A binder for this MoaD/ThiS family protein from Rhodospirillales faces a mixed chemical problem. It must cover a sheet surface of methionine, leucine and tyrosine side chains, accommodate the acidic groups beside them, and satisfy the backbone of a strand near the C terminus.

Target sequence: MPATSRIRWYPPLDSVKGRETELVLEAPILMGELLKRFCREDAALQRFIPAGMENGDVAGFMVLQGETLLRPTDTVEPGANLDILSAIDGG

Starting minibinder, 69 residues: VTEINSPDDLTPEVFEADELTLTFIDEDGNTVTLVYPRSQLTRRLRRALRRLVRVALRDFGEPIFRVAR

Predicted structure:
């Protein structure tokens, strides 16, 4: 069932996306696939992906769905609220 | 460097730094680092980071969180 998810973006990502965006999902989607879609739709997000990272993994983002920290293979449910933070690998 | 053992250790005083670095070891043994300059240290961010700490401590067993400022 389609439902509207609210996505909260935290610094520095909010300088690209704003503090909150909406997403309508028709069906569950893998977190990794959702992040790839965001990067295709808004190329400015790509600068937060560490250089040399695998195309199959969208590293550099931490995603909370409610009280769960999602892995790329975890599912985002339609209507779920997401919080997305940038993780900068400094070593 | 201060070890964070609960979300309550992320006090408002911690967020008055010139730069905040939060690090922890994830379930795979990788170091995850989040770095924030003072201009990004808001109450909104503090609430999100407190939730991140709570979830990670719950889900990752005994992760080691450190805050530098």
């Amino acid at each position: 069932m389609p439902a509207t998810s609210r996505i909260r973006w935290y610094p520095p990502l909010d300088s690209v996306k704003g503090r909150e965006t909406e997403l309508v999902l028709e069906a569950p989607i893998l977190m990794g696939e959702l992040l790839k879609r965001f990067c295709r739709e808004d190329a400015a997000l790509q600068r937060f992906i560490p250089a040399g990272m695998e195309n199959g993994d969208v590293a550099g983002f931490m995603v909370l769905q409610g009280e769960t920290l999602l892995r790329p293979t975890d599912t985002v449910e339609p209507g779920a609220n997401l919080d997305i933070l940038s993780a900068i690998d400094g070593g | 460097v201060t070890e964070i053992n609960s979300p309550d250790d992320l006090t408002p005083e911690v967020f008055e730094a010139d730069e905040l670095t939060l690090t922890f070891i994830d379930e795979d043994g990788n170091t995850v680092t989040l770095v924030y300059p003072r201009s990004q240290l808001t109450r909104r961010l503090r609430r999100a980071l407190r939730r991140l700490v709570r979830v990670a401590l719950r889900d990752f067993g005994e992760p080691i969180f450190r805050v530098a400022r």

At the outset, the binder's second strand pairs with the target backbone at I88, while its second helix lies across the sheet from target Y10 to L69. All structures and outcomes here are computed rather than measured, with each effect judged by comparing the predicted interface of a variant with that of the running best.

## Variant 1: F60G+E62R

The prediction flags F60G+E62R as a step up in affinity. Binder F60, in the loop after the second helix, rests against target L69, and glycine gives up that contact. Binder position 62, in the third strand, has no lasting contact as either glutamate or arginine. Some helix packing against target E67 and T68 also goes, so the contacts do not explain the gain. Both swaps are carried forward.

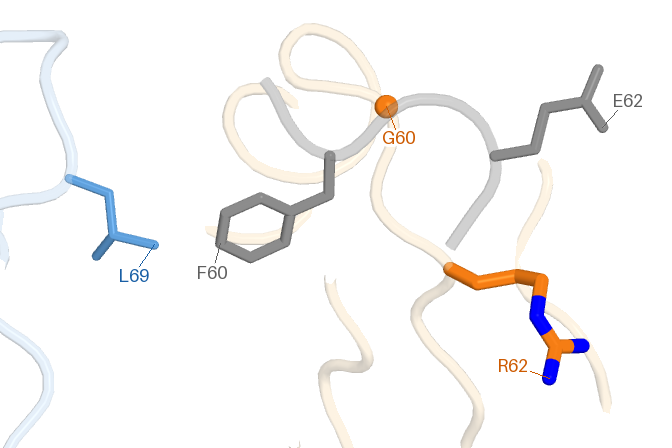
F60G+E62R near target L69, with old side chains in gray, new ones in orange and target residues in blue. In every panel, a dashed line is a polar contact in that particular model; some don't hold up in repeat predictions, and the text doesn't count them.

## Variant 2: L34F+R44Y+R51M+V55E

Per the model, L34F+R44Y+R51M+V55E probably impairs recognition of the target severely. In the running best, binder L34 on the second strand touches target M62 and A87. On the binder's helix, R44 hydrogen-bonds to the target backbone at W9 and R19, R51 forms salt bridges with target E67 and D83, and V55 meets target L64 and E67. The variant cannot be placed reliably. Losing two arginines while bringing a carboxylate near target E67 is a plausible cause, though the four swaps cannot be separated. None is kept.

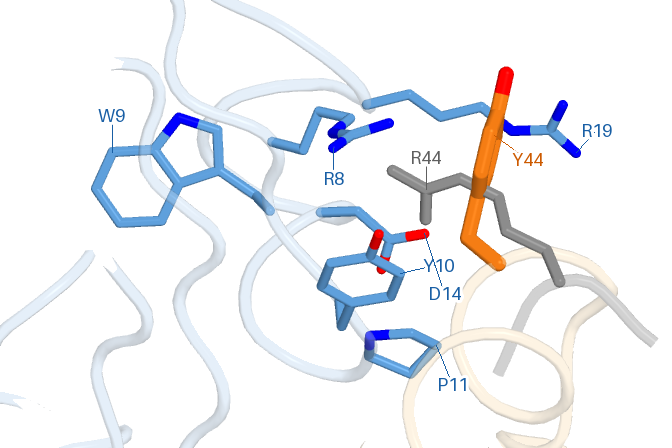
R44Y, overlaid on the earlier pose, with target R8, W9, Y10, P11, D14 and R19.

## Variant 3: R44V+V55M

R44V+V55M goes down as a large predicted regression from the running best. Again no trustworthy complex emerges. Valine cannot reproduce the hydrogen bonds of the binder's R44 side chain, or its long reach over target Y10 and R19. Those may be worth more than relief from the like charge of target R19, but methionine at binder position 55 could also be responsible. The pair is dropped.

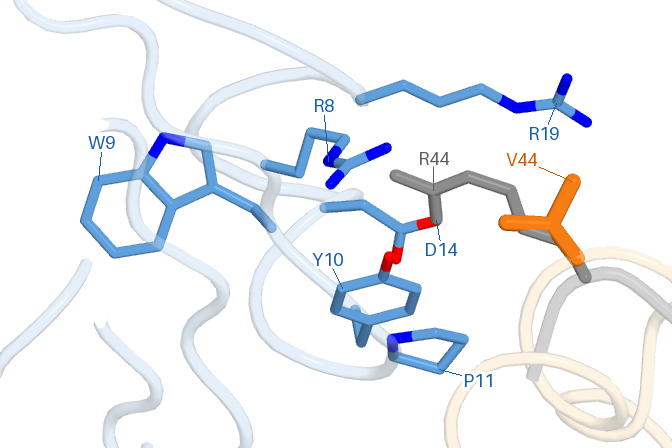
R44V, superposed on the earlier pose, near target W9, Y10 and R19.

## Variant 4: Q40H

Consider Q40H, which is predicted to leave binding about where it is. This binder loop residue lies against target P11 and P12, and histidine does the same. Proline rings offer a small nonpolar surface that either side chain seems able to cover. Glutamine stays.

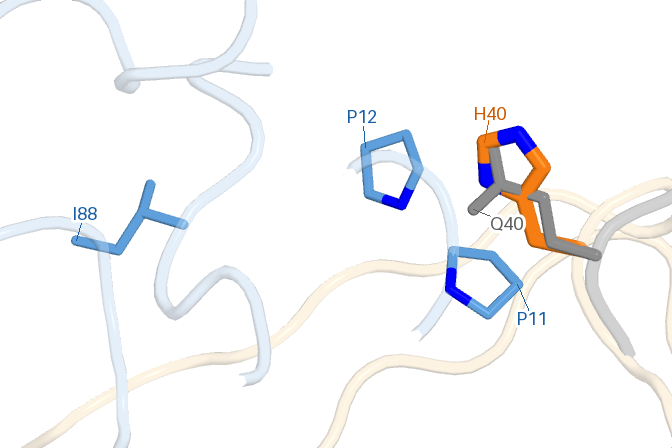
Q40H with target P11, P12 and I88.

## Variant 5: A48V

Introduced into the binder, A48V gives a predicted affinity that is greatly improved. From the second helix, alanine reaches only target Y10, whereas valine also reaches target D83 and L85. Its two extra methyl groups probably fill a small gap between helix and sheet, burying more nonpolar surface. Neighbouring contacts adjust, with binder R51 settling against target E67 and binder V55 leaving target L64. This becomes the running best.

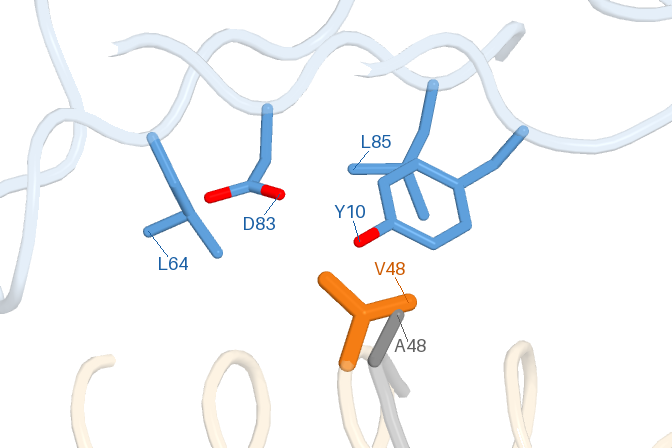
A48V among target Y10, L64, D83 and L85.

## Variant 6: R51M

For R51M, the computed affinity is flagged as down. Binder R51 does several jobs, lying against target L64 and E67, hydrogen-bonding to the target backbone at G66 and pairing with the charge of target D83. Methionine only grazes these residues. It has a flexible nonpolar chain but no charge or hydrogen-bond donor, which suggests that this acidic edge rewards the guanidinium group. Arginine is retained.

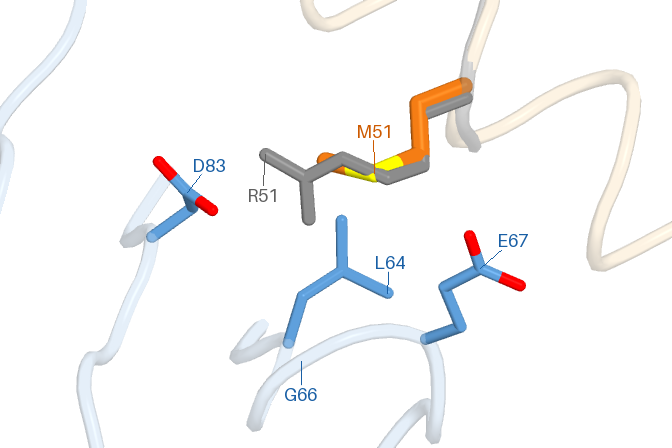
R51M with target L64, G66, E67 and D83.

## Variant 7: F24R+T31H

According to the model, F24R+T31H probably does great harm to recognition. Binder F24, on the first strand, covers target M62, while arginine makes only glancing contact there. Binder T31, on the second strand, hydrogen-bonds to the target backbone at G90 and G91, and with histidine those bonds disappear. Binder V55 picks up packing, apparently too little to compensate. Either the charge beside a methionine or the frayed strand pairing could account for the loss, and neither swap is kept.

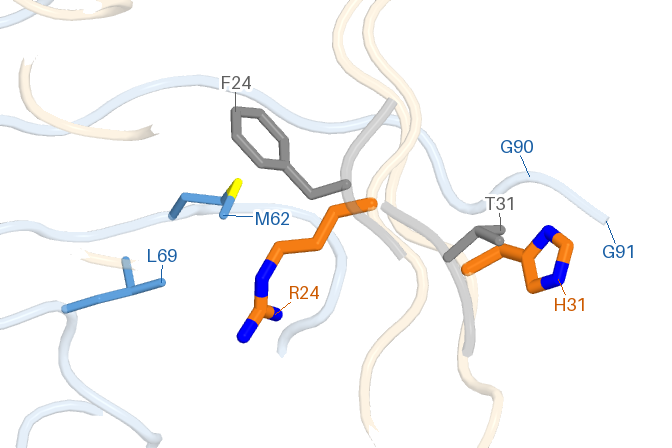
F24R+T31H with target M62, L69, G90 and G91.

## Variant 8: Q40M+V48H

Against the running best, Q40M+V48H registers as a steep regression in predicted binding. Beforehand, binder Q40 touches target P11, and binder V48 nestles among target Y10, D83 and L85. Afterwards the model finds no dependable arrangement. I suspect the larger, polar histidine in that close-packed spot, since position 40 has already tolerated one substitution, but methionine there is not tested alone. The running best stands.

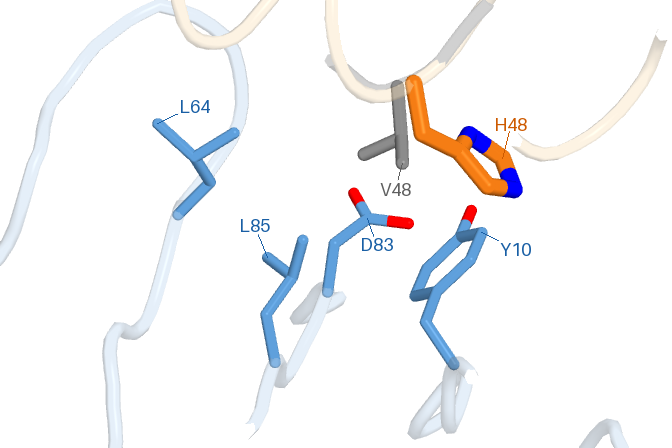
V48H, laid onto the earlier pose, with target Y10, L64, D83 and L85.

## Variant 9: V1P+V32S+T42S+A68V

Take V1P+V32S+T42S+A68V, which the model expects to improve binding. Only binder position 32, on the second strand, is in steady contact with the target. Serine keeps valine's contact with target M62 and adds a hydrogen bond to target D89, a natural partner for a hydroxyl. The binder's loop positions 1 and 42 and third-strand position 68 make no consistent contact before or after. The new bond is the visible change, but with four swaps together it cannot be given the credit. All four are carried forward.

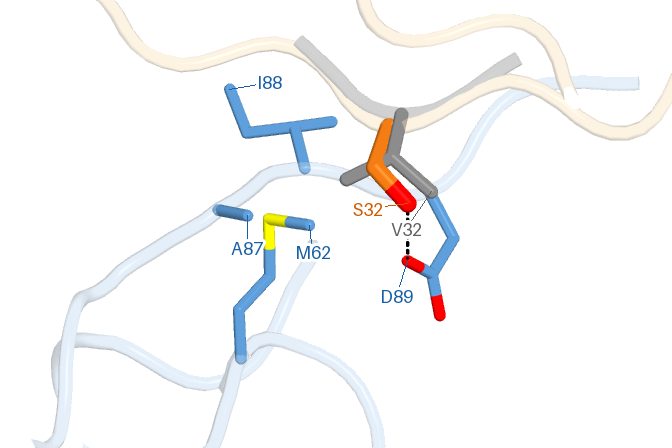
V32S with target M62, A87, I88 and D89.

## Variant 10: L34F+V48Q

With L34F+V48Q in the binder, the modelled affinity is badly compromised. Binder L34 lies on target M62, L85 and A87, and binder V48 approaches the same L85 from the helix. Enlarging one while making the other longer and polar leaves no credible pose. The likely problem is disruption of this shared nonpolar patch, and both swaps are discarded.

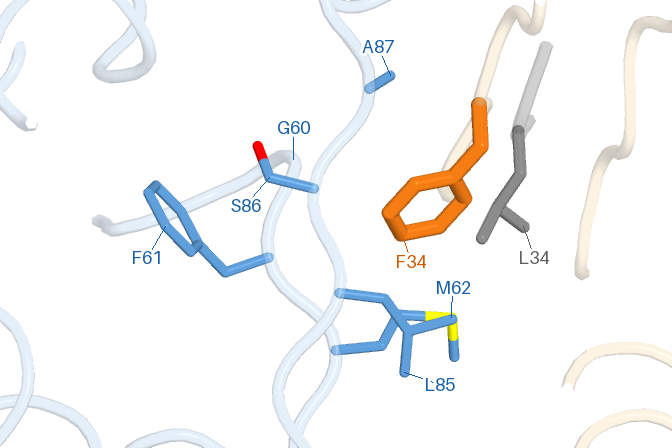
L34F beside target M62, L85, S86 and A87.

## Variant 11: P12D+A56S+P63V+I64E

The affinity prediction for P12D+A56S+P63V+I64E comes back essentially flat. Binder position 12 in the first helix and positions 63 and 64 in the third strand have no persistent target contact with either residue. The new S56, on the binder's second helix, just brushes target L69. Binder L45 gains contact with target P11 as binder L34 loses target L85. These peripheral swaps seem to matter little as a group and are not adopted.

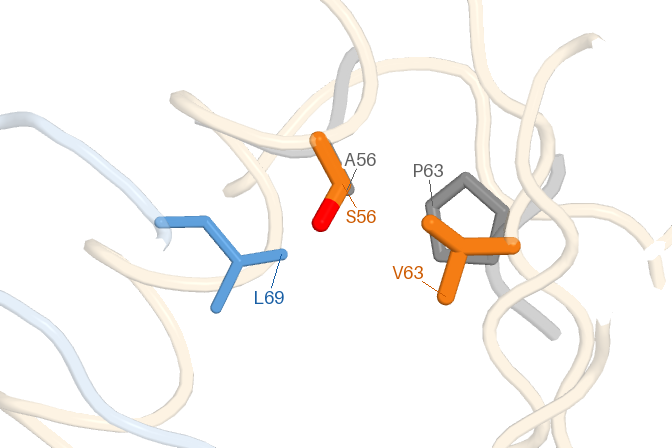
A56S+P63V shown with target L69.

## Variant 12: V14D+S32R+V48F+R62Y

By the model's account, V14D+S32R+V48F+R62Y probably weakens recognition sharply. Arginine at binder position 32 loses serine's hold on target M62 and D89. Phenylalanine at 48 keeps valine's partners and adds target L64, yet binder L45 comes off target Y10 and binder R51 stops packing against target E67, as though the ring were propping the helix away. Binder D14 has no regular contact, and binder Y62 scarcely reaches target L69. The blame cannot be assigned to one swap, and all are set aside.

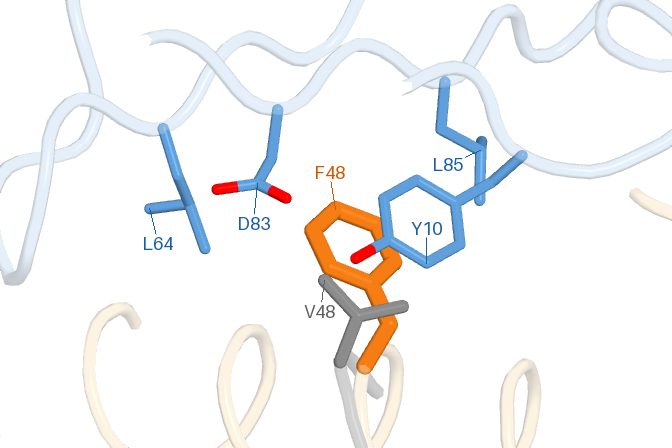
V48F among target Y10, L64, D83 and L85.

## Variant 13: S32V

S32V enters as no real change from the running best in predicted binding. Restoring the binder's original valine removes the hydrogen bond to target D89 and preserves the contact with target M62. The bond therefore seems to be worth little, perhaps because water serves the aspartate equally well. The gain in variant 9 may instead involve its other swaps, in a way the contacts do not reveal. Serine remains.

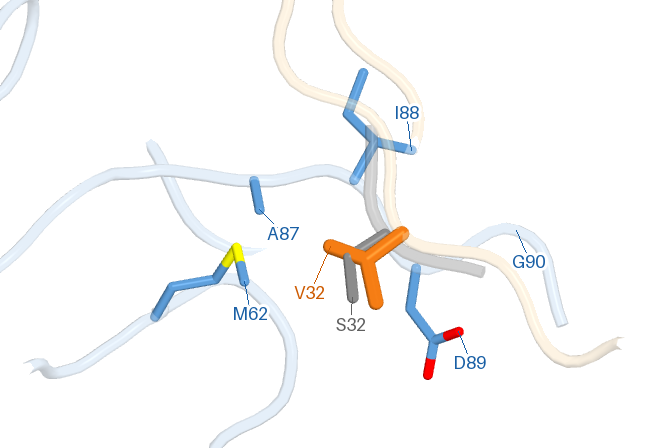
S32V with target M62, A87, I88, D89 and G90.

## Variant 14: L34F

Now consider L34F alone, which tends to worsen binding in the model. Phenylalanine retains leucine's contacts with target M62, L85 and A87 and even adds target S86, so lost partners are not the explanation. A rigid, flat ring may simply fit this surface less well than a branched aliphatic chain. Leucine is kept.

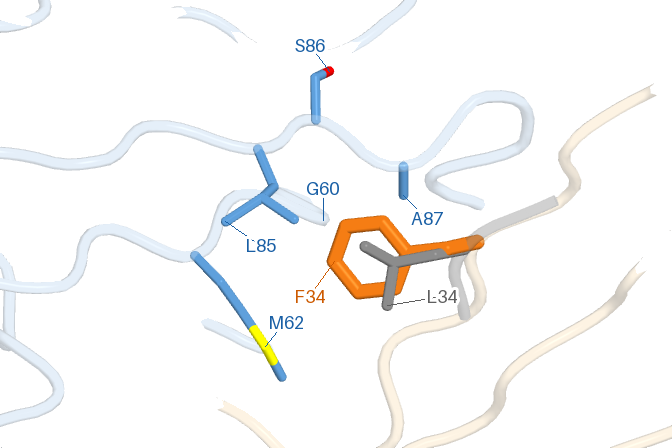
L34F with target G60, M62, L85, S86 and A87.

## Variant 15: L49K+R54V

Built into the binder, L49K+R54V gives a far lower expected affinity. Both positions are on the second helix, where L49 hardly meets target L85 and R54 forms a salt bridge with target E67. No convincing complex is predicted for the variant. Valine cannot make that bridge, and lysine in place of leucine might unsettle the binder's own packing, but their shares are unknown. Neither goes forward.

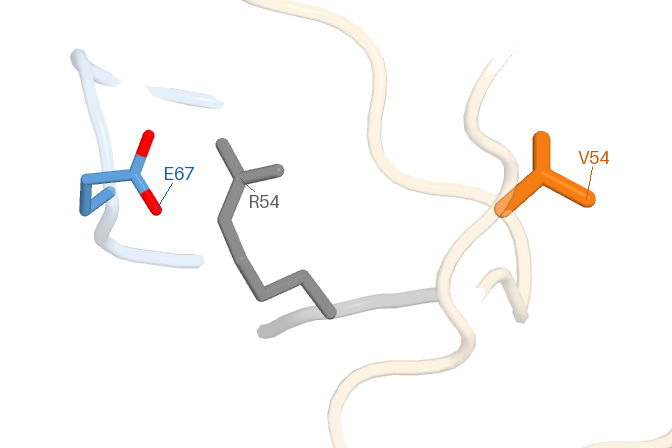
R54V, overlaid on the earlier pose, with target E67.

## Variant 16: V48F+R51K

V48F+R51K is flagged for a large drop in computed affinity. Phenylalanine again adds target L64 to its contacts. Lysine preserves the hydrogen bond to the target's G66 backbone but forms its salt bridge with target E67 instead of D83. Farther away, binder T33 loses its backbone bond to target I88, and binder S32 and L34 both leave target M62, although binder F24 and Y36 gain contacts. Extra bulk under the helix may be shifting the strand out of place, with the lysine possibly contributing. The running best is unchanged.

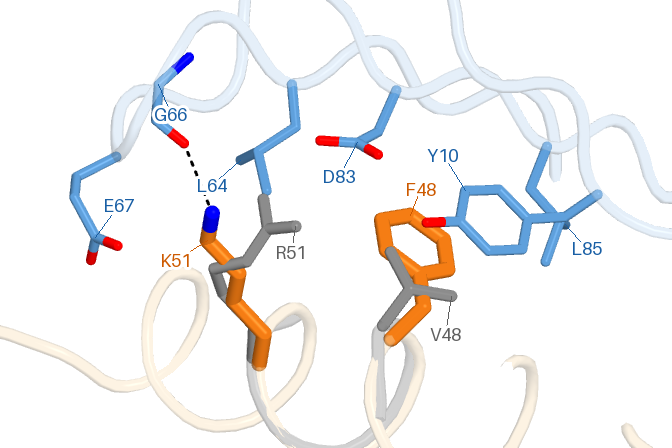
V48F+R51K with target Y10, L64, G66, E67, D83 and L85.

## Variant 17: F24E+L34F+R51K+L52K

Per the model, F24E+L34F+R51K+L52K probably leaves recognition much poorer. In the running best, binder F24, L34 and L52 all converge on target M62, and two of them now become charged. The binder adopts a different pose: E24 has no stable partner, F34 moves to target E67, K51 pairs with target D89 rather than D83, and K52 takes up target Y10 and D83. The new salt bridges apparently cannot replace the nonpolar cover on the methionine. These swaps are not retained.

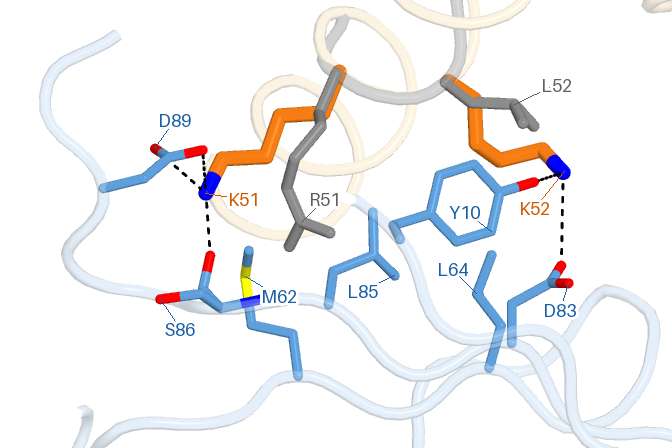
R51K+L52K, with the old binder laid onto the new pose, near target Y10, M62, D83, L85, S86 and D89.

## The resulting design

The overall best is variant 9, which carries V1P+V32S+T42S+A48V+F60G+E62R+A68V and is predicted to bind far better than the starting design.

Final sequence: PTEINSPDDLTPEVFEADELTLTFIDEDGNTSTLVYPRSQLSRRLRRVLRRLVRVALRDGGRPIFRVVR

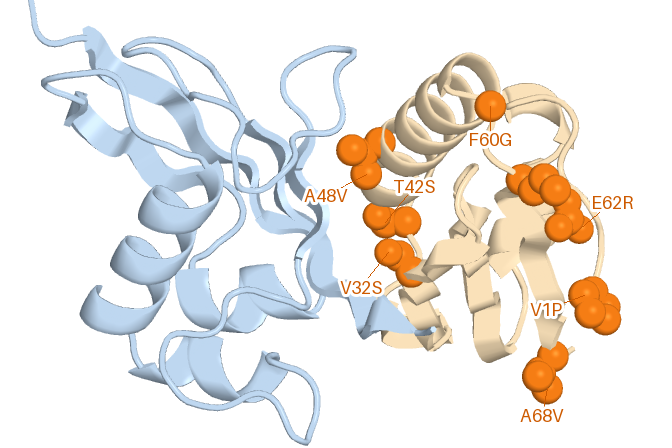
The final complex, with the target in pale blue, the binder in pale orange and side chains that differ from the start as orange spheres.

## What this target wants

The predictions favor a closely fitted nonpolar centre, with binder F24, L34 and L52 around target M62 and a small branched residue at binder position 48 against target Y10 and L85. Single swaps support valine over alanine at 48 and leucine over phenylalanine at 34. Every variant with a larger or polar residue at 48 fares much worse, though always alongside other swaps.

Around that centre, they favor backbone pairing from binder T31 and T33 to target G90 and I88, and arginines along the helix. The clearest case is binder R51, reaching target G66 and D83. Support for binder R44 at the target's W9 and R19 backbone, and for binder R54 at target E67, comes only from combined swaps.

Binder position 32 accepts serine or valine, and 40 accepts glutamine or histidine. What the predictions discourage is placing charge around target M62, crowding the centre with rings, or removing the helix arginines that engage the target's polar rim.